# An antibody against ThiS, one variant at a time

An aspartate on a helix of ThiS, the sulfur carrier protein from Staphylococcus, sits at the heart of this site, with an antibody's CDR-H3 loop gathered around it. The binder is an Fv, made of heavy and light variable domains. Nothing here is measured: every structure and every outcome is a computed prediction.

Target: MEVFVNGEQQQFEEGTTVQDILDHFGIEAKRMAVERNAAVVKRSAWATTEVQQDDRLELLEFVGGG

Starting binder: VH: QVQLQQSGTELKKPGASVKISCKATGYTFTEFIMEWIKQRPGHGLEWIGEIDPSNGETNYNENFKGKATFTANTSSNTVYMQLSSLTSEDSAVYYCARAYYSRRINYWGQGTLVTVSA VL: DIVMTQSQKFMSTSVGDRVSVTCKASQNVDVYVAWYQEKPGQSPKTLIYSAIIRFSGVPDRFTGSASGTDFTLTITNVQSEDLAEYFCQQYDDLPLTFGGGTKLEIK

The predicted pose of the binder on its target:
């Protein structure tokens, strides 16, 4: 299954969640925002949101005031 | 199709060692963690530890440090678990199981029975 | 270590019934809980992950739910092939830990 992460093509198995992708890249969650197809995926939904073919994920780090 | 094929039944004497294999097919071997799990009747399921085949990193349950050792061979898509200094407490069925880096398991091997008796 | 407690070791039911298998975590594990089915003579199979998501090929009569640290696997319209032991497992933190199991008997 093909998914774009920050504009780069990646391959994941069907059933892969947003949380799986973050953990795959070793990304710590504390200051991250995730958009899927230009819509925010709340942190509480990362482990239950399965990505689909041709999804576009934007992984954004907030750098505001600490 | 993801398949995890484990080596066959082992009969061992106390003090010996055993090496169990788990051959992975149907996916990219280095993209998932392999978990090892012990099952004894009446003791449920117990996590032994895990290995990341991409870099050889391991995490062991404290209860199995010094007992279990994991290795991976990326040329053969196979992980191994060696159990040392076997006792009757090591008699169990041992499973390999494939997990995402999140540690959620999706596929299990068929299990390997190890029997330790004098 | 996080303790997963399945207080019922045995449950008995009949074909067509609804049954719920419960599991309690000793601390907050968010939704990082899985359920496994082990039929007699077979290896465990993944039923549920992320507390509520069915693994591929799992019938929709299997449902996972969570409330705080309490996790439930509900089986509706129980079938004879559901004769198995069911395990919960947390994967929020290492070491990974399993519940003690619940054996479901079908009359």

Numbering runs sequentially along each chain and follows no antibody scheme. Binder residues are marked heavy or light.

That aspartate is target D20. It forms a salt bridge with heavy R104, hydrogen-bonds to heavy S102 and lies against heavy Y100. Heavy Y101 rests on target D23 and H24, while heavy R98 pairs with target E13. The light chain covers target G15, Q19 and the loop carrying A47, T48 and E50. Each variant is made from the current lead, the best design so far, and compared with it.

## The edges of the site

Q: Would heavy R98→H + light I53→M be expected to outcompete the starting design?

A: No, plausibly it would lose. In the lead, heavy R98 forms its salt bridge with target E13 and light I53 rests on target T48. The variant has no reliable pose, so its contacts are unknown. Histidine is shorter than arginine and mostly uncharged, so the salt bridge may be lost, though the methionine could also contribute.

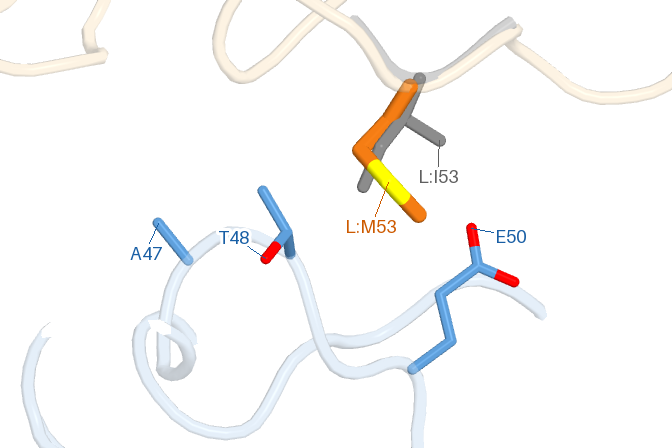
Light I53→M near target A47, T48 and E50, with the old side chain gray, the new one orange and target residues blue. Only one of the repeated predictions is pictured each time, with dashes for its possible hydrogen bonds; the text follows the consensus of the predictions, so the two can differ.

Q: How is heavy I33→P + light I53→L predicted to fare against the current lead?

A: It fares better, and both substitutions are carried forward. Light L53 keeps the contact with target T48 and also reaches E50. Leucine branches farther from the backbone than isoleucine, which may suit this surface. Heavy position 33, in CDR-H1, has no lasting target contact either way, but an indirect effect of proline cannot be excluded.

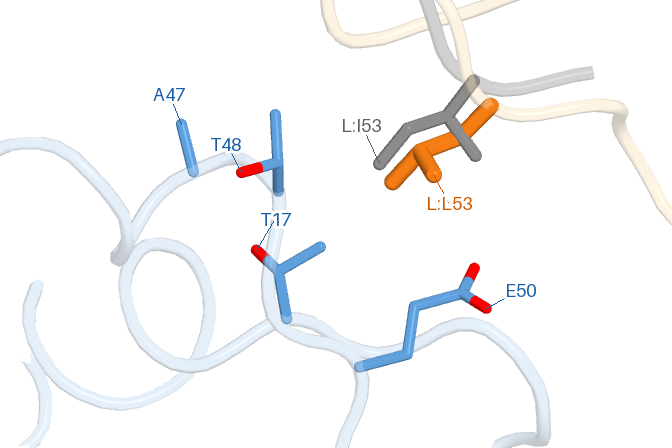
Light I53→L beside target T17, A47, T48 and E50.

Q: Could you say whether light Y49→N is predicted to favor binding?

A: No, it is unfavorable. Light Y49, a framework residue, hydrogen-bonds to target E50 and the backbone of G15, whereas asparagine makes no stable contact. It is polar too, but probably too short to bridge the two target loops.

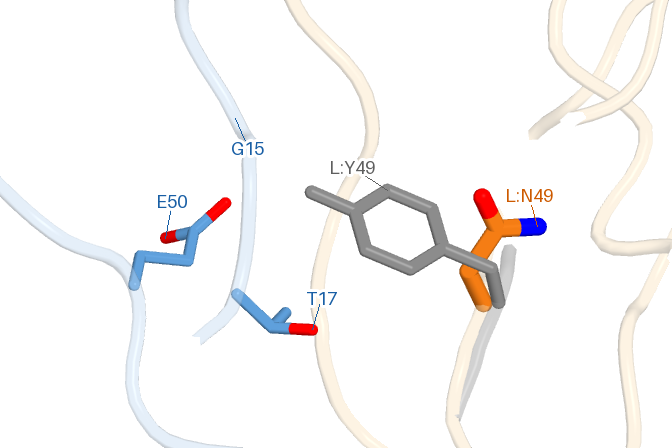
Light Y49→N with target G15, T17 and E50.

## The tip of CDR-H3 and the light-chain surface

Q: Weaker or stronger in the prediction: the binder with heavy Y101→W + light L53→Y?

A: Much weaker. The lead sets heavy Y101 against target D23 and H24, and light L53 against target T48 and E50. The variant cannot be placed with confidence. Both side chains grow, so crowding is plausible at either position.

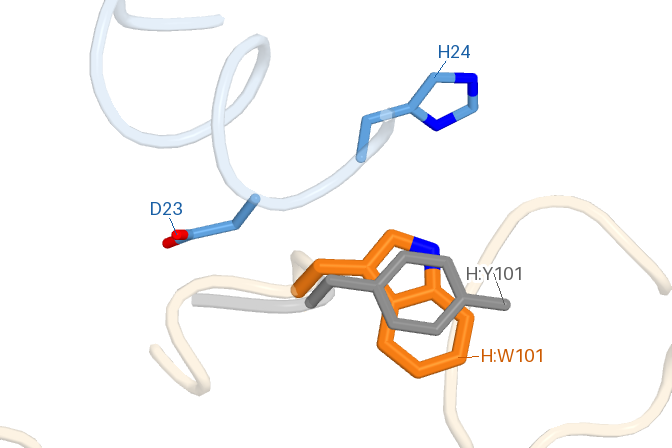
Heavy Y101→W beside target D23 and H24.

Q: For heavy S102→P + light Y49→G, which way does predicted binding move?

A: Sharply downward, with no dependable pose. In the lead, heavy S102 hydrogen-bonds to target D20 and touches D23, while light Y49 links target G15 and E50. Proline has no hydroxyl and restricts the backbone, and glycine has no side chain at all. Polar anchors are probably lost on both chains.

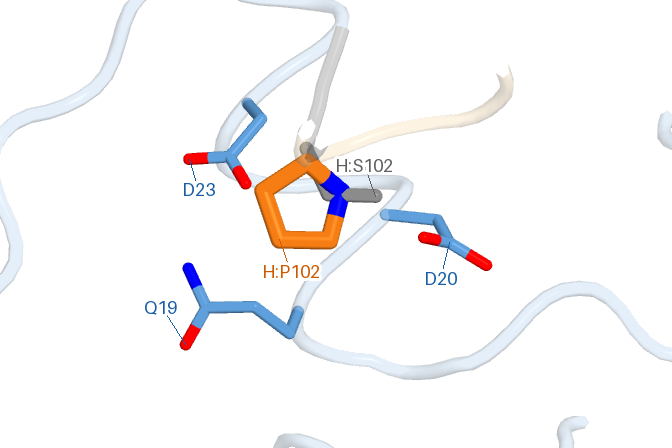
Heavy S102→P, laid onto the earlier design's pose, with target Q19, D20 and D23.

## The light-chain loops and their surroundings

Q: Would light Y32→F + light D92→N be expected to outcompete the current lead?

A: Yes, plausibly it would, and this becomes the lead. Light Y32, in CDR-L1, hydrogen-bonds to target Q19 and rests on A47. Phenylalanine gives up that bond and lies against both residues, suggesting that the ring matters more than the hydroxyl. Light position 92, in CDR-L3, makes no consistent contact, though removing its negative charge might help near an acidic target. The credit cannot be divided.

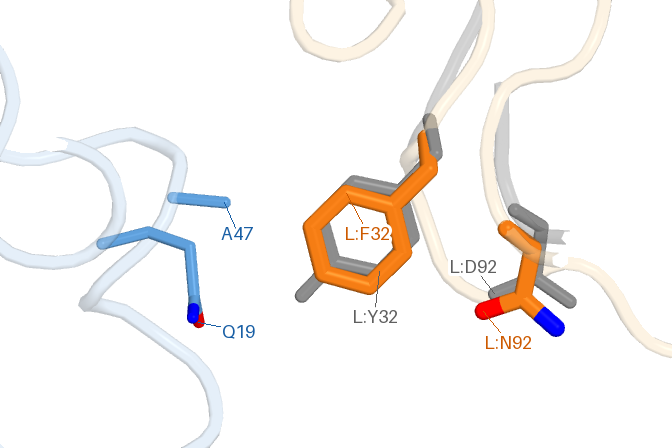
Light Y32→F + light D92→N, with target Q19 and A47.

Q: How is heavy E57→Q + light L53→I predicted to fare?

A: It fares worse. Back as isoleucine, light 53 keeps target T48 but loses E50. Heavy 57, in CDR-H2, holds no target contact before or after. This agrees with the earlier hint that leucine fits better, although both comparisons include a second substitution.

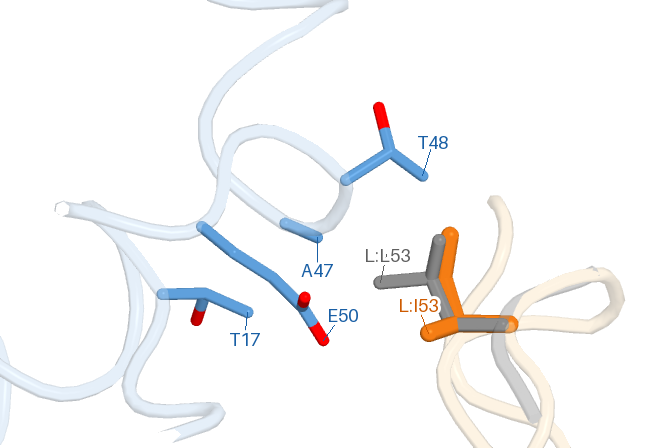
Light L53→I beside target T17, A47, T48 and E50.

Q: Is light D93→S a favorable change for predicted binding?

A: It is about neutral, and the lead stands. Neither side chain engages the target from this CDR-L3 position. Removing a negative charge is evidently not enough by itself.

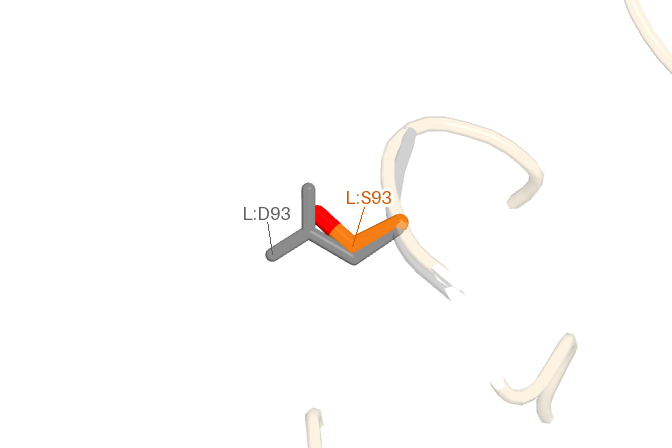
Light D93→S, with no target residue close enough to draw.

Q: Weaker or stronger, as modelled: the binder with heavy E31→D + light S50→Q?

A: Far weaker, and no convincing pose emerges. Heavy E31 only grazes target H24 in the lead, while light S50, in CDR-L2, nestles against target A47 and hydrogen-bonds to its backbone. Glutamine may be too long for such close quarters, but the heavy substitution is not ruled out.

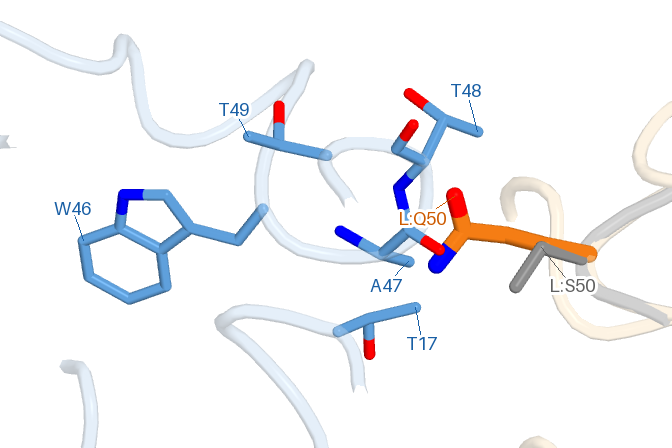
Light S50→Q, laid onto the earlier design's pose, with target T17, W46, A47, T48 and T49.

## In and around CDR-H3

Q: For heavy Y101→H + light Y49→R, what is the direction of any predicted change in binding?

A: Steeply downward. The lead uses heavy Y101 to cover target D23 and H24, and light Y49 to bond with target G15 and E50. The variant's placement is uncertain. Histidine offers a smaller ring, and arginine, though it could in principle pair with a glutamate, may not reproduce tyrosine's rigid reach.

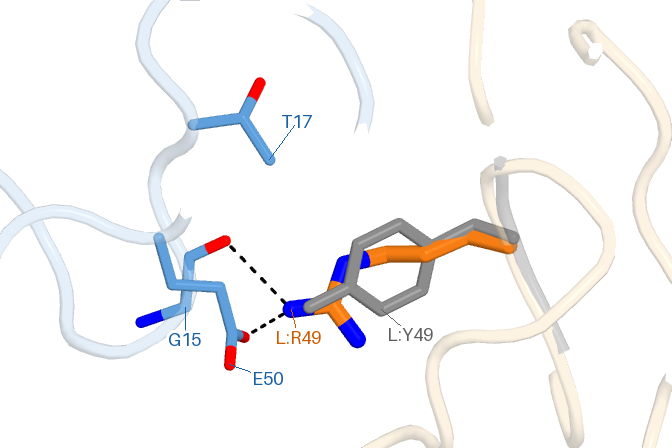
Light Y49→R with target G15, T17 and E50.

Q: Would heavy N106→D be expected to outcompete the current lead?

A: Yes, plausibly it would, and it is carried forward. Heavy N106 only brushes target E13, and aspartate puts a like charge close to it, which would normally repel. That contact does not explain the gain.

The neighbors shift, however. Heavy Y100 trades its earlier hydrogen bond to target E13 for one to that residue's backbone, packs against it, and bonds to target T16. Heavy F32 lets go of target E13, and heavy Y101 leaves target D23. The benefit may come from a reseated CDR-H3.

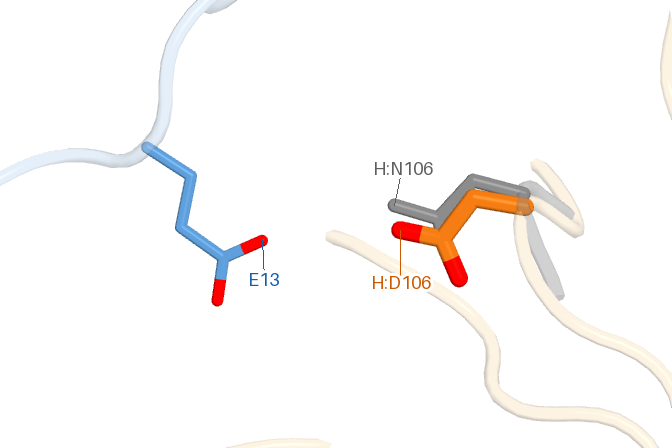
Heavy N106→D near target E13.

Q: How is heavy Y101→L + heavy S102→R predicted to fare?

A: Far worse. In the current lead, heavy Y101 lies against target F12, D20 and H24 and hydrogen-bonds to H24, while heavy S102 bonds to target D20 and D23. The variant yields no trustworthy pose. Leucine lacks both ring and hydroxyl, and arginine, despite its complementary charge, may be too bulky for serine's place.

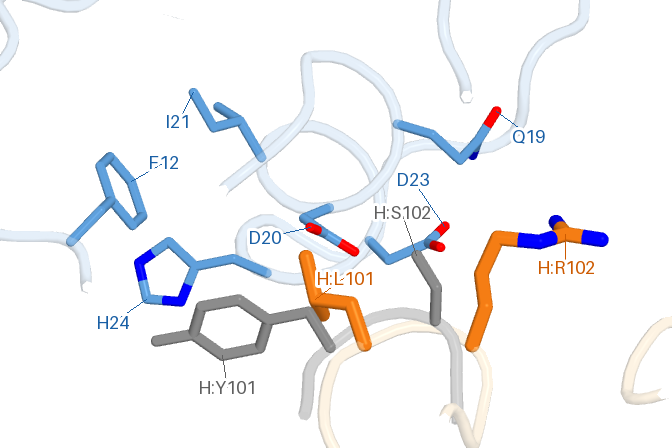
Heavy Y101→L + heavy S102→R, laid onto the earlier design's pose, with target F12, Q19, D20, I21, D23 and H24.

Q: Could you say whether heavy A99→R + light D93→S is predicted to help binding?

A: It is roughly neutral, so neither substitution is kept. Neither position holds a target contact before or after. Elsewhere, heavy R103 gains packing on target Q19 and a salt bridge with D23, and light V31 meets target T48. Meanwhile heavy S102 loses its bond to target D20, and light F32 leaves target Q19. These changes may cancel out.

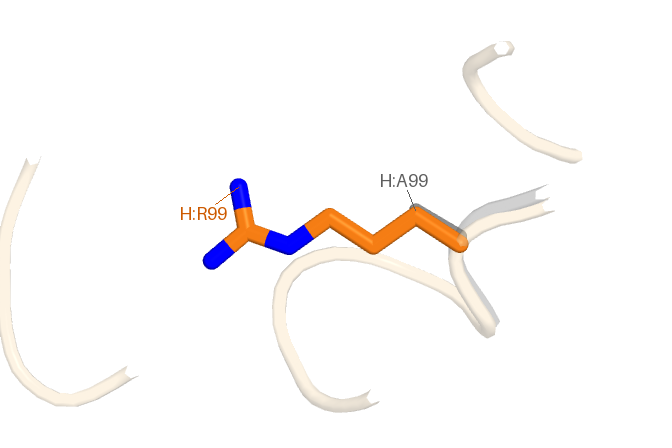
Heavy A99→R, with no target residue close enough to draw.

## The light chain facing target Q19 and A47

Q: Weaker or stronger in the prediction: the binder with light S50→K?

A: Much weaker. Serine's hydrogen bond to the backbone of target A47 disappears, and the binder adopts a different pose, with lysine touching and bonding to target Q19. As the only substitution, it suggests that a long side chain does not fit the original arrangement, as suspected for glutamine.

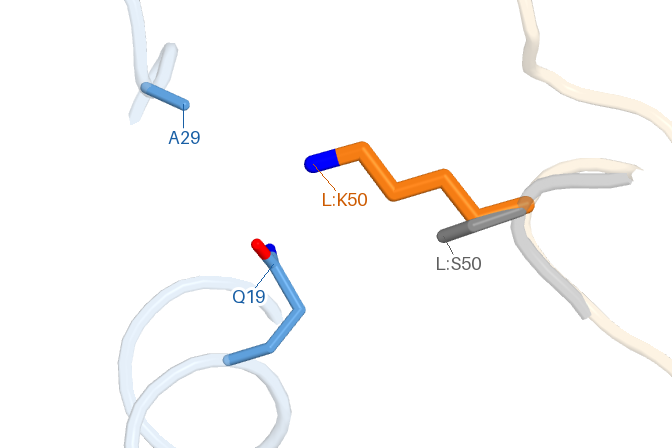
Light S50→K, with the old binder laid onto the new pose and target Q19 and A29 drawn.

Q: For light F32→A + light S50→V, which way does computed binding move?

A: Far downward, without a credible pose. Alanine removes the ring that covers target Q19 and A47, and valine lacks the hydroxyl with which serine can bond to the A47 backbone. Both probably loosen the same patch, in unknown shares.

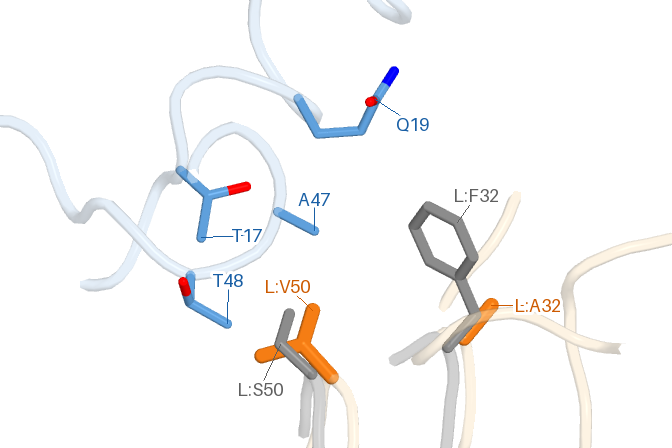
Light F32→A + light S50→V, with target T17, Q19, A47 and T48.

Q: Would light D30→E be expected to outcompete the current lead?

A: Plausibly not; they look evenly matched, and the lead stays. This CDR-L1 substitution keeps the charge and adds a little length, and neither residue makes a persistent target contact.

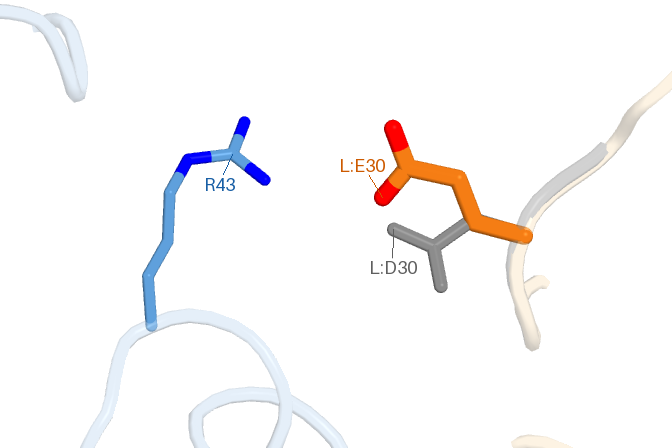
Light D30→E with target R43.

## The whole interface

The best design carries heavy I33→P + heavy N106→D + light Y32→F + light I53→L + light D92→N. It is predicted to be far better than the start, with moderate confidence in its interface.

Final binder: VH: QVQLQQSGTELKKPGASVKISCKATGYTFTEFPMEWIKQRPGHGLEWIGEIDPSNGETNYNENFKGKATFTANTSSNTVYMQLSSLTSEDSAVYYCARAYYSRRIDYWGQGTLVTVSA VL: DIVMTQSQKFMSTSVGDRVSVTCKASQNVDVFVAWYQEKPGQSPKTLIYSAILRFSGVPDRFTGSASGTDFTLTITNVQSEDLAEYFCQQYNDLPLTFGGGTKLEIK

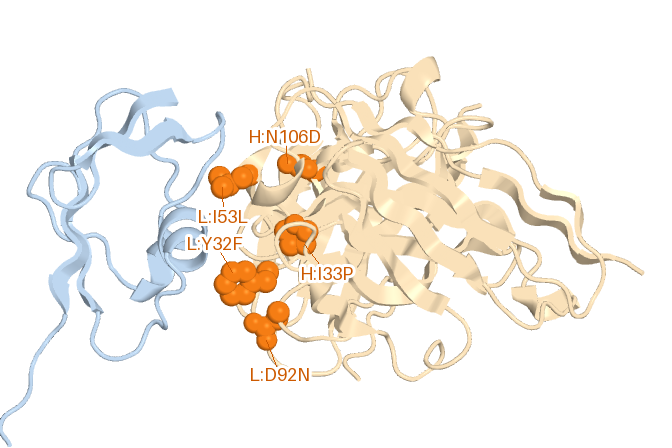
The final complex, with the target pale blue, the binder pale orange and side chains that differ from the start shown as orange spheres.

Along the target's acidic helix and neighboring loop, the predictions favor a CDR-H3 that combines charges, rings and hydroxyls. Arginines at heavy 98 and 104 pair with target E13 and D20. Tyrosines at heavy 100 and 101 cover the stretch from target F12 to H24, and a small serine at heavy 102 bonds to target D20 and D23. Heavy 100 and 104 are never varied, so their importance rests on contacts alone. Aspartate is favored over asparagine at heavy 106, despite the nearby like charge.

On the light chain, the predictions favor tyrosine at 49 to bridge target G15 and E50, serine at 50 against the A47 backbone, and an aromatic ring at 32 over target Q19 and A47. Isoleucine at light 52 and leucine at light 53 supply aliphatic packing on target T48. The conservative or small polar substitutions tried at light 30 and 93 make little difference.

The clearest things to avoid are shortening light Y49 and placing a long side chain at light 50. Replacing heavy R98, Y101 or S102, or removing the ring at light 32, also looks risky, although that evidence comes only from paired substitutions.